# Side-chain replacements in a minibinder against a UPF0102 protein

The target is SAMN03159496_01167, a UPF0102 protein from Hyphomicrobiales. The site comprises a largely hydrophobic helix face, neighboring strands and an arginine-rich loop. All structures and outcomes here are computed, not measured in an assay.

Target sequence: MTASGSMPEGRQQKRRRAERRGHLSEYWAALYLLMKGYRILALRYRTRLGEVDIVARKKALVVFVEVKARAREGDAIDAVGFGTQRRIKAASEIWISRRRDAHLLSFRYDIIAMLPRRLPRHFPDAF

Starting binder, 63 residues: MKLKYLIKLFYYYFVYKTLDKKQLKEIKKDLKKIIKKFKDPNSAEAKVFKELYKEFKEALKKA

The predicted pose of the binder on its target:
Amino acid sequence: MTASGSMPEGRQQKRRRAERRGHLSEYWAALYLLMKGYRILALRYRTRLGEVDIVARKKALVVFVEVKARAREGDAIDAVGFGTQRRIKAASEIWISRRRDAHLLSFRYDIIAMLPRRLPRHFPDAF
Amino acid sequence: MKLKYLIKLFYYYFVYKTLDKKQLKEIKKDLKKIIKKFKDPNSAEAKVFKELYKEFKEALKKA
Repeated sequence: MTASGSMPEGRQQKRRRAERRGHLSEYWAALYLLMKGYRILALRYRTRLGEVDIVARKKALVVFVEVKARAREGDAIDAVGFGTQRRIKAASEIWISRRRDAHLLSFRYDIIAMLPRRLPRHFPDAF
Repeated sequence: MKLKYLIKLFYYYFVYKTLDKKQLKEIKKDLKKIIKKFKDPNSAEAKVFKELYKEFKEALKKA
């Protein structure tokens, strides 16, 4: 990131704080999955075609998780947009292609919404 | 890892901004113990706890 003045100082700081909150929410979501008996295989799995926030596993089920972070109480939780779904699916297919045991696994796409001071909402098979 | 430890850590997700210095030190100590037990310190699970440890370390500075 450049230090140039093409962007106001306050807006730059605000964007950086939002990014850190988003990443922190992913770690809390991962902890939540651990509590539910999942194991965490990858965090922020990135490919040229897309990215997956969390790759988790419970027995033979592998779950590709999108984390929706909300900083304020009461924010609506939107469905994952088609473009984002496509990027997640593209990245997951690369992840799957690299597994020798993929034929023994089942796959699912989930959303976890992290809400302040409330239990996370886990939407299995969300897309 | 024992489920009761995960529940204890997750409880702090709800309340960590209201924790006092003593509680924050206890959580930080617990996280450090958990992190030390990982065979692969670069695993995804180890990273979860390392990043949570950083969060409580920062909270302790502000307390």

The binder faces the site with helices 1 and 3. Each mutant is made from, and compared with, the best design so far, called the incumbent. Replacements are always in the binder, and the target's residues are marked "target".

## M1P and K17E

Loop residues M1 and K17 make no lasting target contact. Would ordering this mutant give a better predicted binder?

Result: Yes, a better predicted binder, which becomes the incumbent. P1 stays free, E17 forms a salt bridge with target R21, and E55 gains one with target R20. An acid plausibly suits these arginines better than lysine, though K17E is not tested alone.

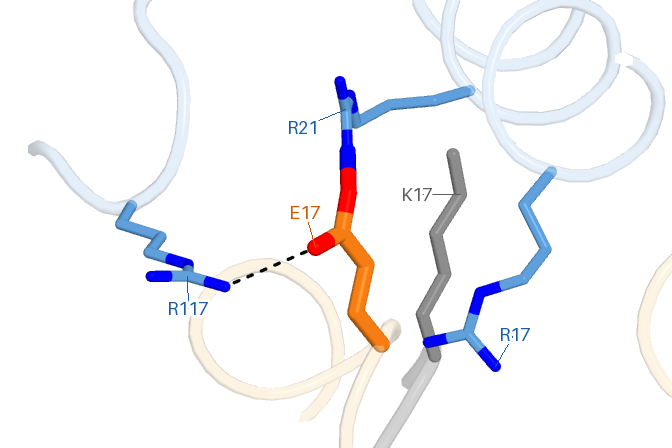
K17E (old side chain gray, new orange) with target R17, R21 and R117 (blue), the old binder laid onto the new pose. Here and below, any dashes link polar atoms that lie close in one sampled model; the text goes by what most predictions agree on, which may be fewer bonds.

## L3R, E58K and K62R

L3 rests against target M35, while helix 3 residues E58 and K62 graze target R20. Could these replacements tighten the hold?

Result: No, the predicted hold stays similar, and the incumbent remains. R3 only brushes target M35, K58 brings like charge near target R20, and R62 has no lasting contact. These positions seem peripheral.

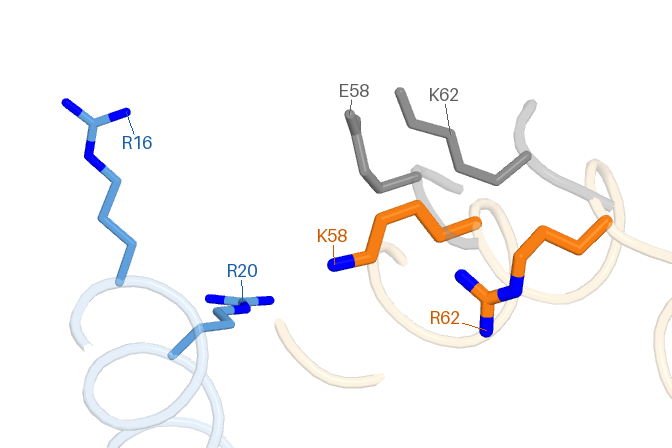
K62R and E58K with target R16 and R20.

## I7A and F56W

I7 skims target M35, and F56 lies against target W28. What is the net effect on binding?

Result: A predicted net loss. Both new residues keep their predecessors' contacts, but L3 loses target M35 and F10 loses target W28. Helix 1 may be seated less well.

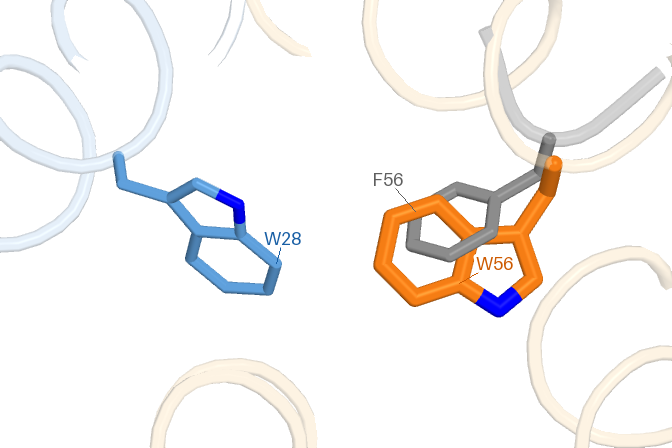
F56W with target W28.

## F10K, V48L and F49L

F10 nestles among target W28, L31, Y32, M35 and P120. V48 meets target A30 and L43, and F49 meets target L31 and L34. Would this mutant be a better binder?

Result: No, it is predicted to be far worse, with no reliable placement on the target. Burying lysine's charge in a hydrophobic pocket is the likeliest cause, although both leucines could contribute.

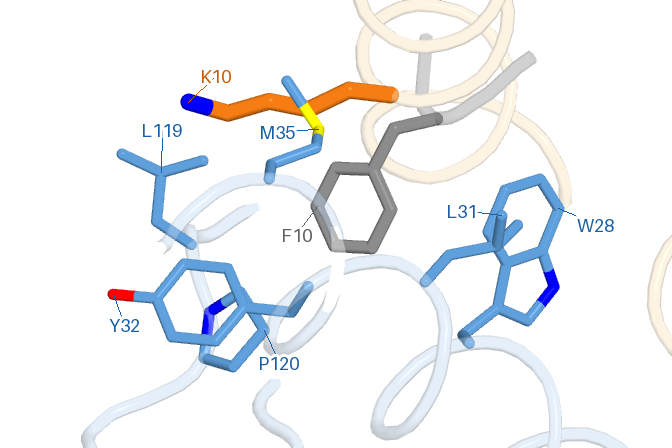
F10K with target W28, L31, Y32, M35, L119 and P120.

## Y5D, L9I and L52I

Y5 has no lasting contact, L9 grazes target W28 and L31, and L52 sits against target Y27 and W28. Could the hold get tighter?

Result: Yes, a tighter modelled hold, and all three replacements carry forward. D5 stays free, while I9, I52 and the unchanged V48 now engage target L31. E55 trades its salt bridge for a hydrogen bond to target W28. The branched isoleucines may fill the space around target L31 more snugly.

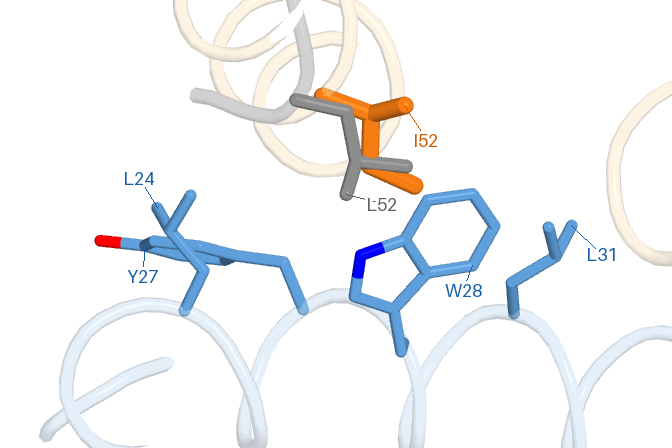
L52I with target L24, Y27, W28 and L31.

## F14L, Y16P and D20S

F14 lies along target loop residues R117, R118 and L119. Y16 and D20, in a binder loop, lack steady contacts. What is the net effect?

Result: A net gain in predicted binding, making this the incumbent. L14 keeps target R118 and L119, P16 brushes target R117, and S20 stays free. Y12 gains target W28 and K47 gains target Y27, while the contact of F56 with target W28 fades. Proline may stiffen the binder's loop, but the credit cannot be divided.

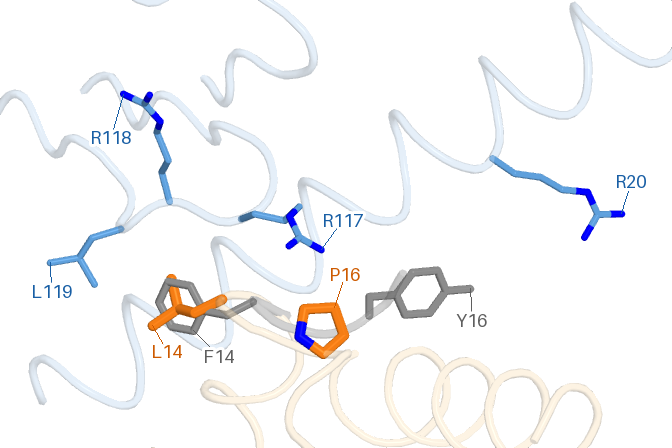
F14L and Y16P with target R20, R117, R118 and L119.

## Y12M, L14D and E51W

Y12 touches target W28, L14 touches target R118 and L119, and E51 touches target Y27. Would ordering this mutant give a better binder?

Result: No, a much worse predicted binder. M12 only grazes target W28, and W51 adds target L24. D14 hydrogen-bonds to the backbone of target R117 but abandons the old partners, and E17 loses the salt bridge it now makes with that arginine. Even beside arginines, hydrophobic contact may matter more than negative charge at position 14.

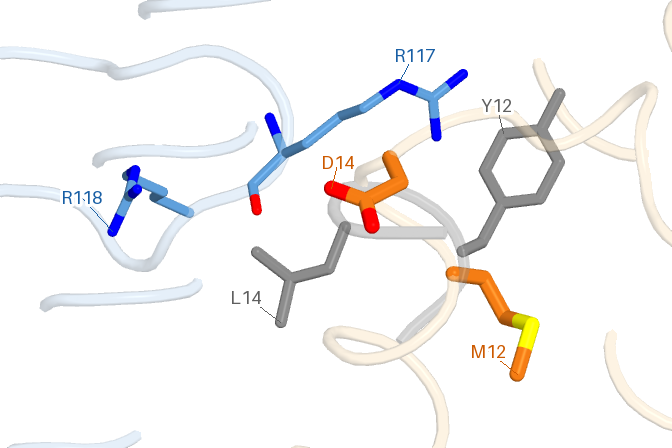
L14D and Y12M with target R117 and R118, the old binder laid onto the new pose.

## Y13S, L14W and I52W

Y13 contacts target W28 and M114 and hydrogen-bonds to the backbone of target L115. L14 meets the target loop, and I52 meets target Y27, W28 and L31. Could these replacements tighten the hold?

Result: No, the predicted hold is far looser. S13 hydrogen-bonds to target W28 but cannot reach the loop. Both tryptophans find new partners, yet I9 and Y12 lose target W28, suggesting that the added bulk displaces helix 1.

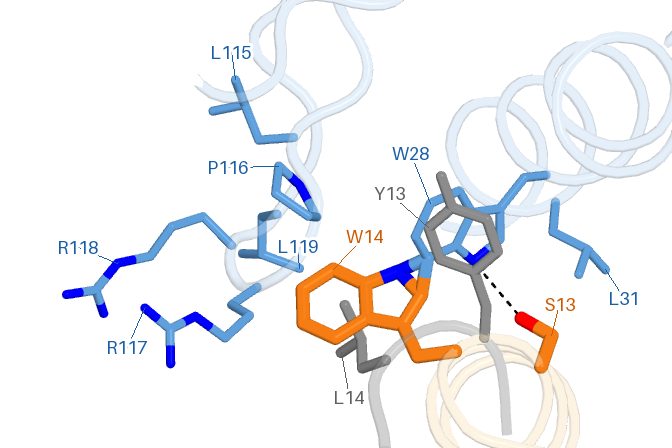
L14W and Y13S with target W28, L31 and L115 through L119, the old binder laid onto the new pose.

## L6V, L14F and I52V

L6 spans target L31, L34 and M35, L14 meets target R118 and L119, and I52 covers target Y27, W28 and L31. What is the net effect?

Result: A large predicted loss. F14 keeps the leucine's partners, but V6 retains only target M35, and V52 loses target Y27. The valines are probably too short to cover the helix face.

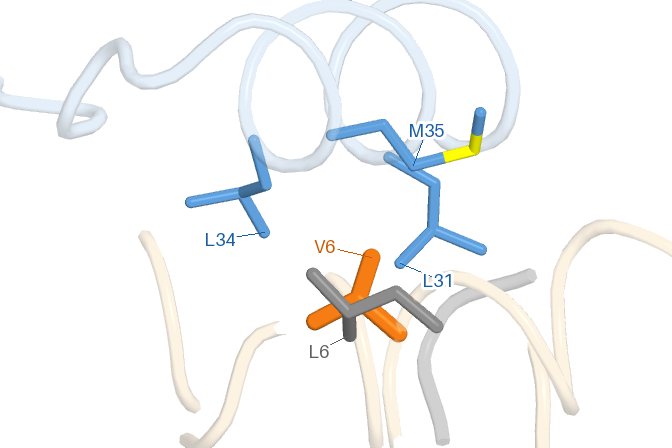
L6V with target L31, L34 and M35.

## I9L, Y12T and I52E

All three original residues touch target W28. I9 and I52 also meet target L31, and I52 reaches target Y27. Would this be a better binder?

Result: No, it is predicted to be far worse, and its position on the target is uncertain. Leucine served at position 9 earlier, so suspicion falls on a charged glutamate among hydrophobic side chains, perhaps compounded by losing the ring of Y12.

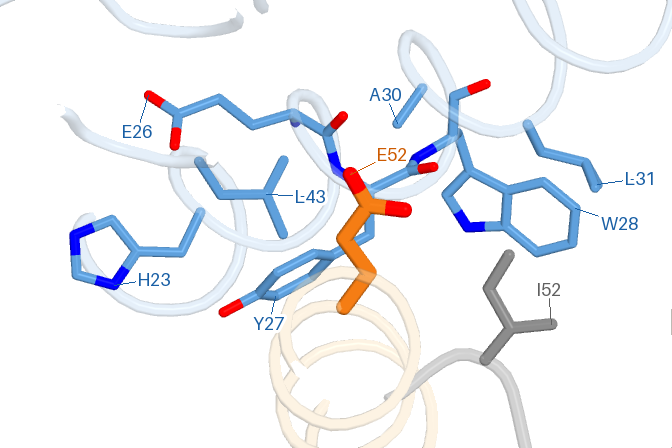
I52E with target Y27, W28, L31 and their neighbors, the mutant laid onto the earlier pose.

## L6E, E45Y and V48I

L6 covers target L31, L34 and M35, and V48 meets target A30 and L43. E45 touches target L34, forms a salt bridge with target R39 and hydrogen-bonds to the backbone of target I40. Could the hold tighten?

Result: No, the modelled hold is much looser, and the binder shifts. E6 loses contact, Y45 turns to target L34 and M35, and I48 lies along the target helix, away from target L43. Losing both a hydrophobic anchor and the polar links to the strand probably explains the move.

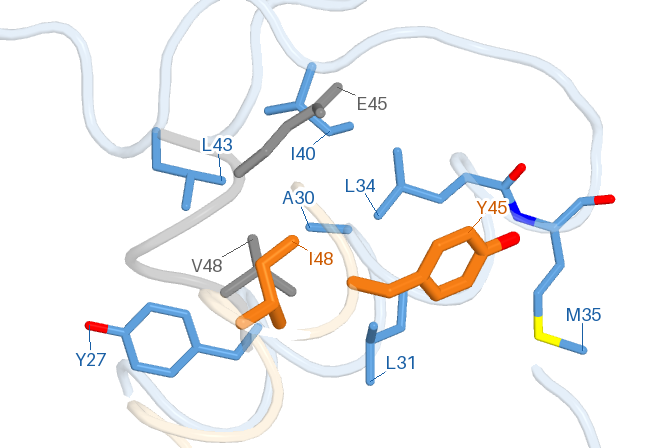
V48I and E45Y with target Y27, A30, L31, L34, M35, I40 and L43.

## K47E and E55I

K47 leans on target Y27 and L43, and E55 on target L24. What is the net effect?

Result: No net effect is predicted, so the incumbent stays. E47 adds a hydrogen bond to target Y27 and a salt bridge with target R44, while I55 adds target W28. These contacts do not explain the lack of gain, though exposed salt bridges often contribute little.

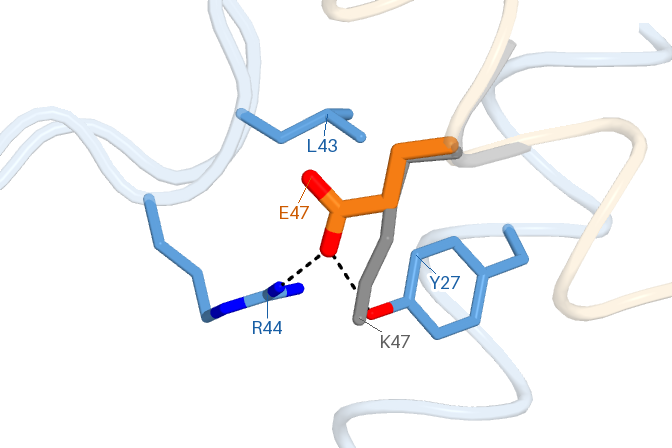
K47E with target Y27, L43 and R44.

## L3V, A44V and K47S

L3 touches target M35, A44 faces target I40, A42 and L43, and K47 meets target Y27 and L43. Would ordering this mutant give a better binder?

Result: No, an equivalent predicted binder, which is not adopted. V44 adds target L41, V3 and S47 keep only faint contacts, and V48 loses target L43. These rim positions seem tolerant, or their changes cancel.

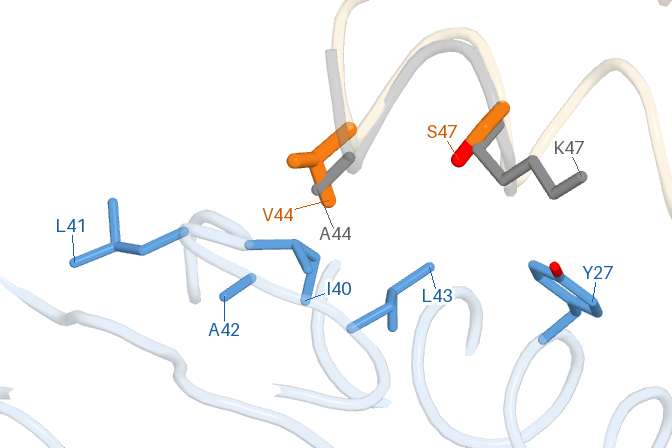
A44V and K47S with target Y27 and I40 through L43.

## Y13L, F49Y and E51D

Y13 links target W28 to target M114 and L115. F49 covers target L31 and L34, and E51 touches target Y27. Could these replacements tighten the hold?

Result: No, a far looser hold is predicted. L13 keeps only target W28, Y49 keeps only target L34, and D51 hydrogen-bonds to target Y27. Like serine earlier, leucine forfeits the backbone hydrogen bond, suggesting that tyrosine's reach and hydroxyl matter together.

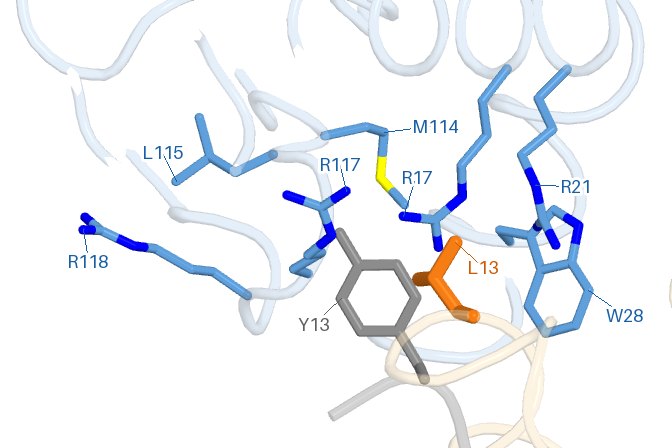
Y13L with target W28, M114, L115 and nearby arginines.

## F10L, L14N and A44L

F10 fills the pocket beside target W28, L14 meets target R118 and L119, and A44 faces target I40, A42 and L43. What is the net effect?

Result: A large loss in computed binding. L10 gives up target W28 and P120 while gaining target L119, and L44 trades target L43 for L41. N14 loses contact, and Y13 loses its backbone hydrogen bond. The grip on the target loop seems to weaken.

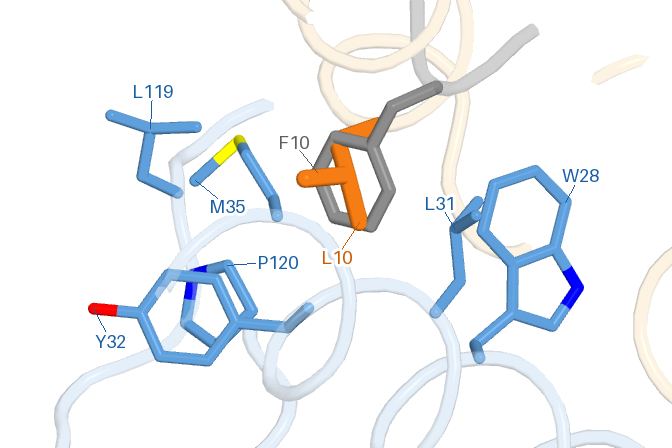
F10L with target W28, L31, Y32, M35, L119 and P120.

## F10D, Y12R and L14T

F10 and Y12 both touch target W28, with F10 filling the adjoining pocket, and L14 meets the target loop. Would this be a better binder?

Result: No, a far worse predicted binder, in a shifted position. None of the new residues holds a contact, and L3 and L6 lose target M35. Polar side chains apparently cannot secure helix 1 on this hydrophobic surface.

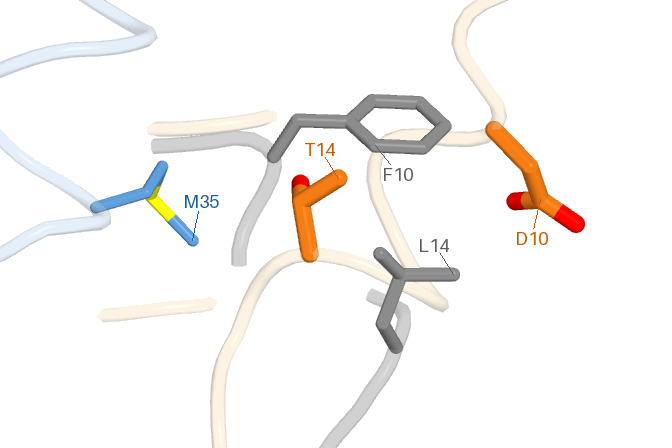
F10D and L14T with target M35, the old binder laid onto the new pose.

## I7M, L14F and F56Q

I7 skims target M35, L14 meets target R118 and L119, and F56 now just grazes target W28. Could the hold tighten?

Result: No, the predicted hold is looser. M7 and Q56 remain marginal, while F14 adds target R117. The contacts do not explain the loss, though it fits a preference for leucine at position 14.

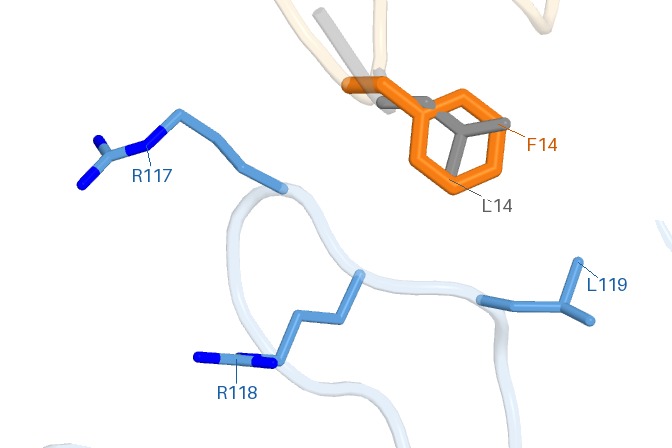
L14F with target R117, R118 and L119.

## L3F, L14A and E45M

L3 touches target M35, L14 meets the target loop, and E45 links to target R39 and I40. What is the net effect?

Result: A large predicted loss, with no dependable bound structure. Methionine cannot reproduce glutamate's polar links, and alanine offers the loop little surface, so both ends of the site probably suffer.

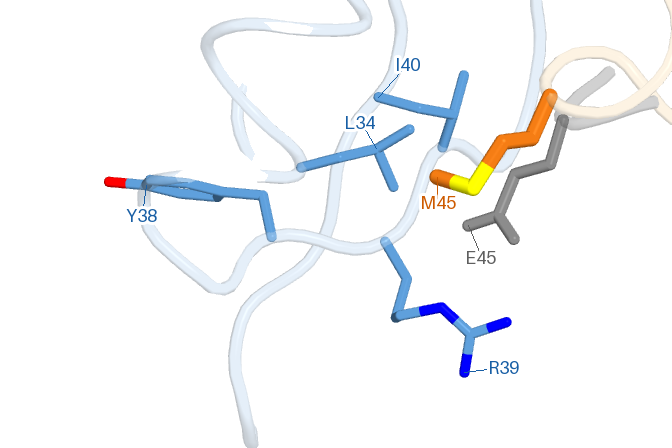
E45M with target L34, Y38, R39 and I40, the mutant laid onto the earlier pose.

## What this target wants from a binder

The best design carries M1P, Y5D, L9I, F14L, Y16P, K17E, D20S and L52I. It is predicted to bind far better than the start, with a confidently modelled interface.

Final sequence: PKLKDLIKIFYYYLVPETLSKKQLKEIKKDLKKIIKKFKDPNSAEAKVFKEIYKEFKEALKKA

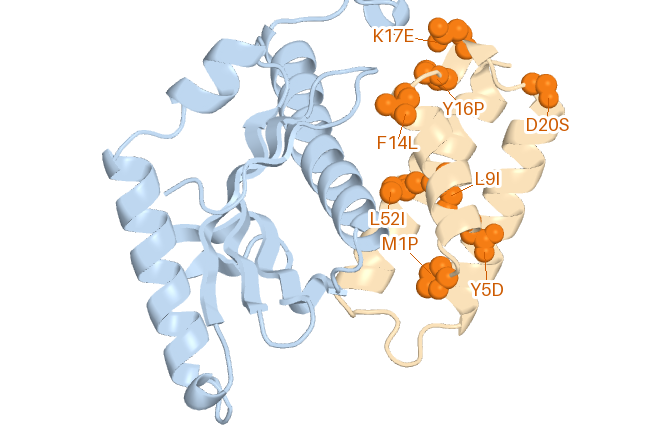
The final complex, with the target pale blue, the binder pale orange and side chains that differ from the start as orange spheres.

Because replacements come in groups, individual preferences are inferences. The predictions favor hydrophobic cover over target Y27, W28, L31, L34 and M35: leucine at binder position 6, isoleucine at 9 and 52, phenylalanine at 10 and 49, tyrosine at 12 and valine at 48.

At the target loop, they favor Y13 for its backbone hydrogen bond, a leucine at 14, and an acid at 17 near the arginines. At the strand, they favor E45, which pairs with target R39 and the backbone of target I40. Binder positions 3, 47, 55, 58 and 62 appear more forgiving.

The predictions argue against charge at positions 6, 10 and 52, polar or tiny residues at 14, and shrinking the central side chains. Extra bulk or additional contacts at the rim do not by themselves improve predicted binding.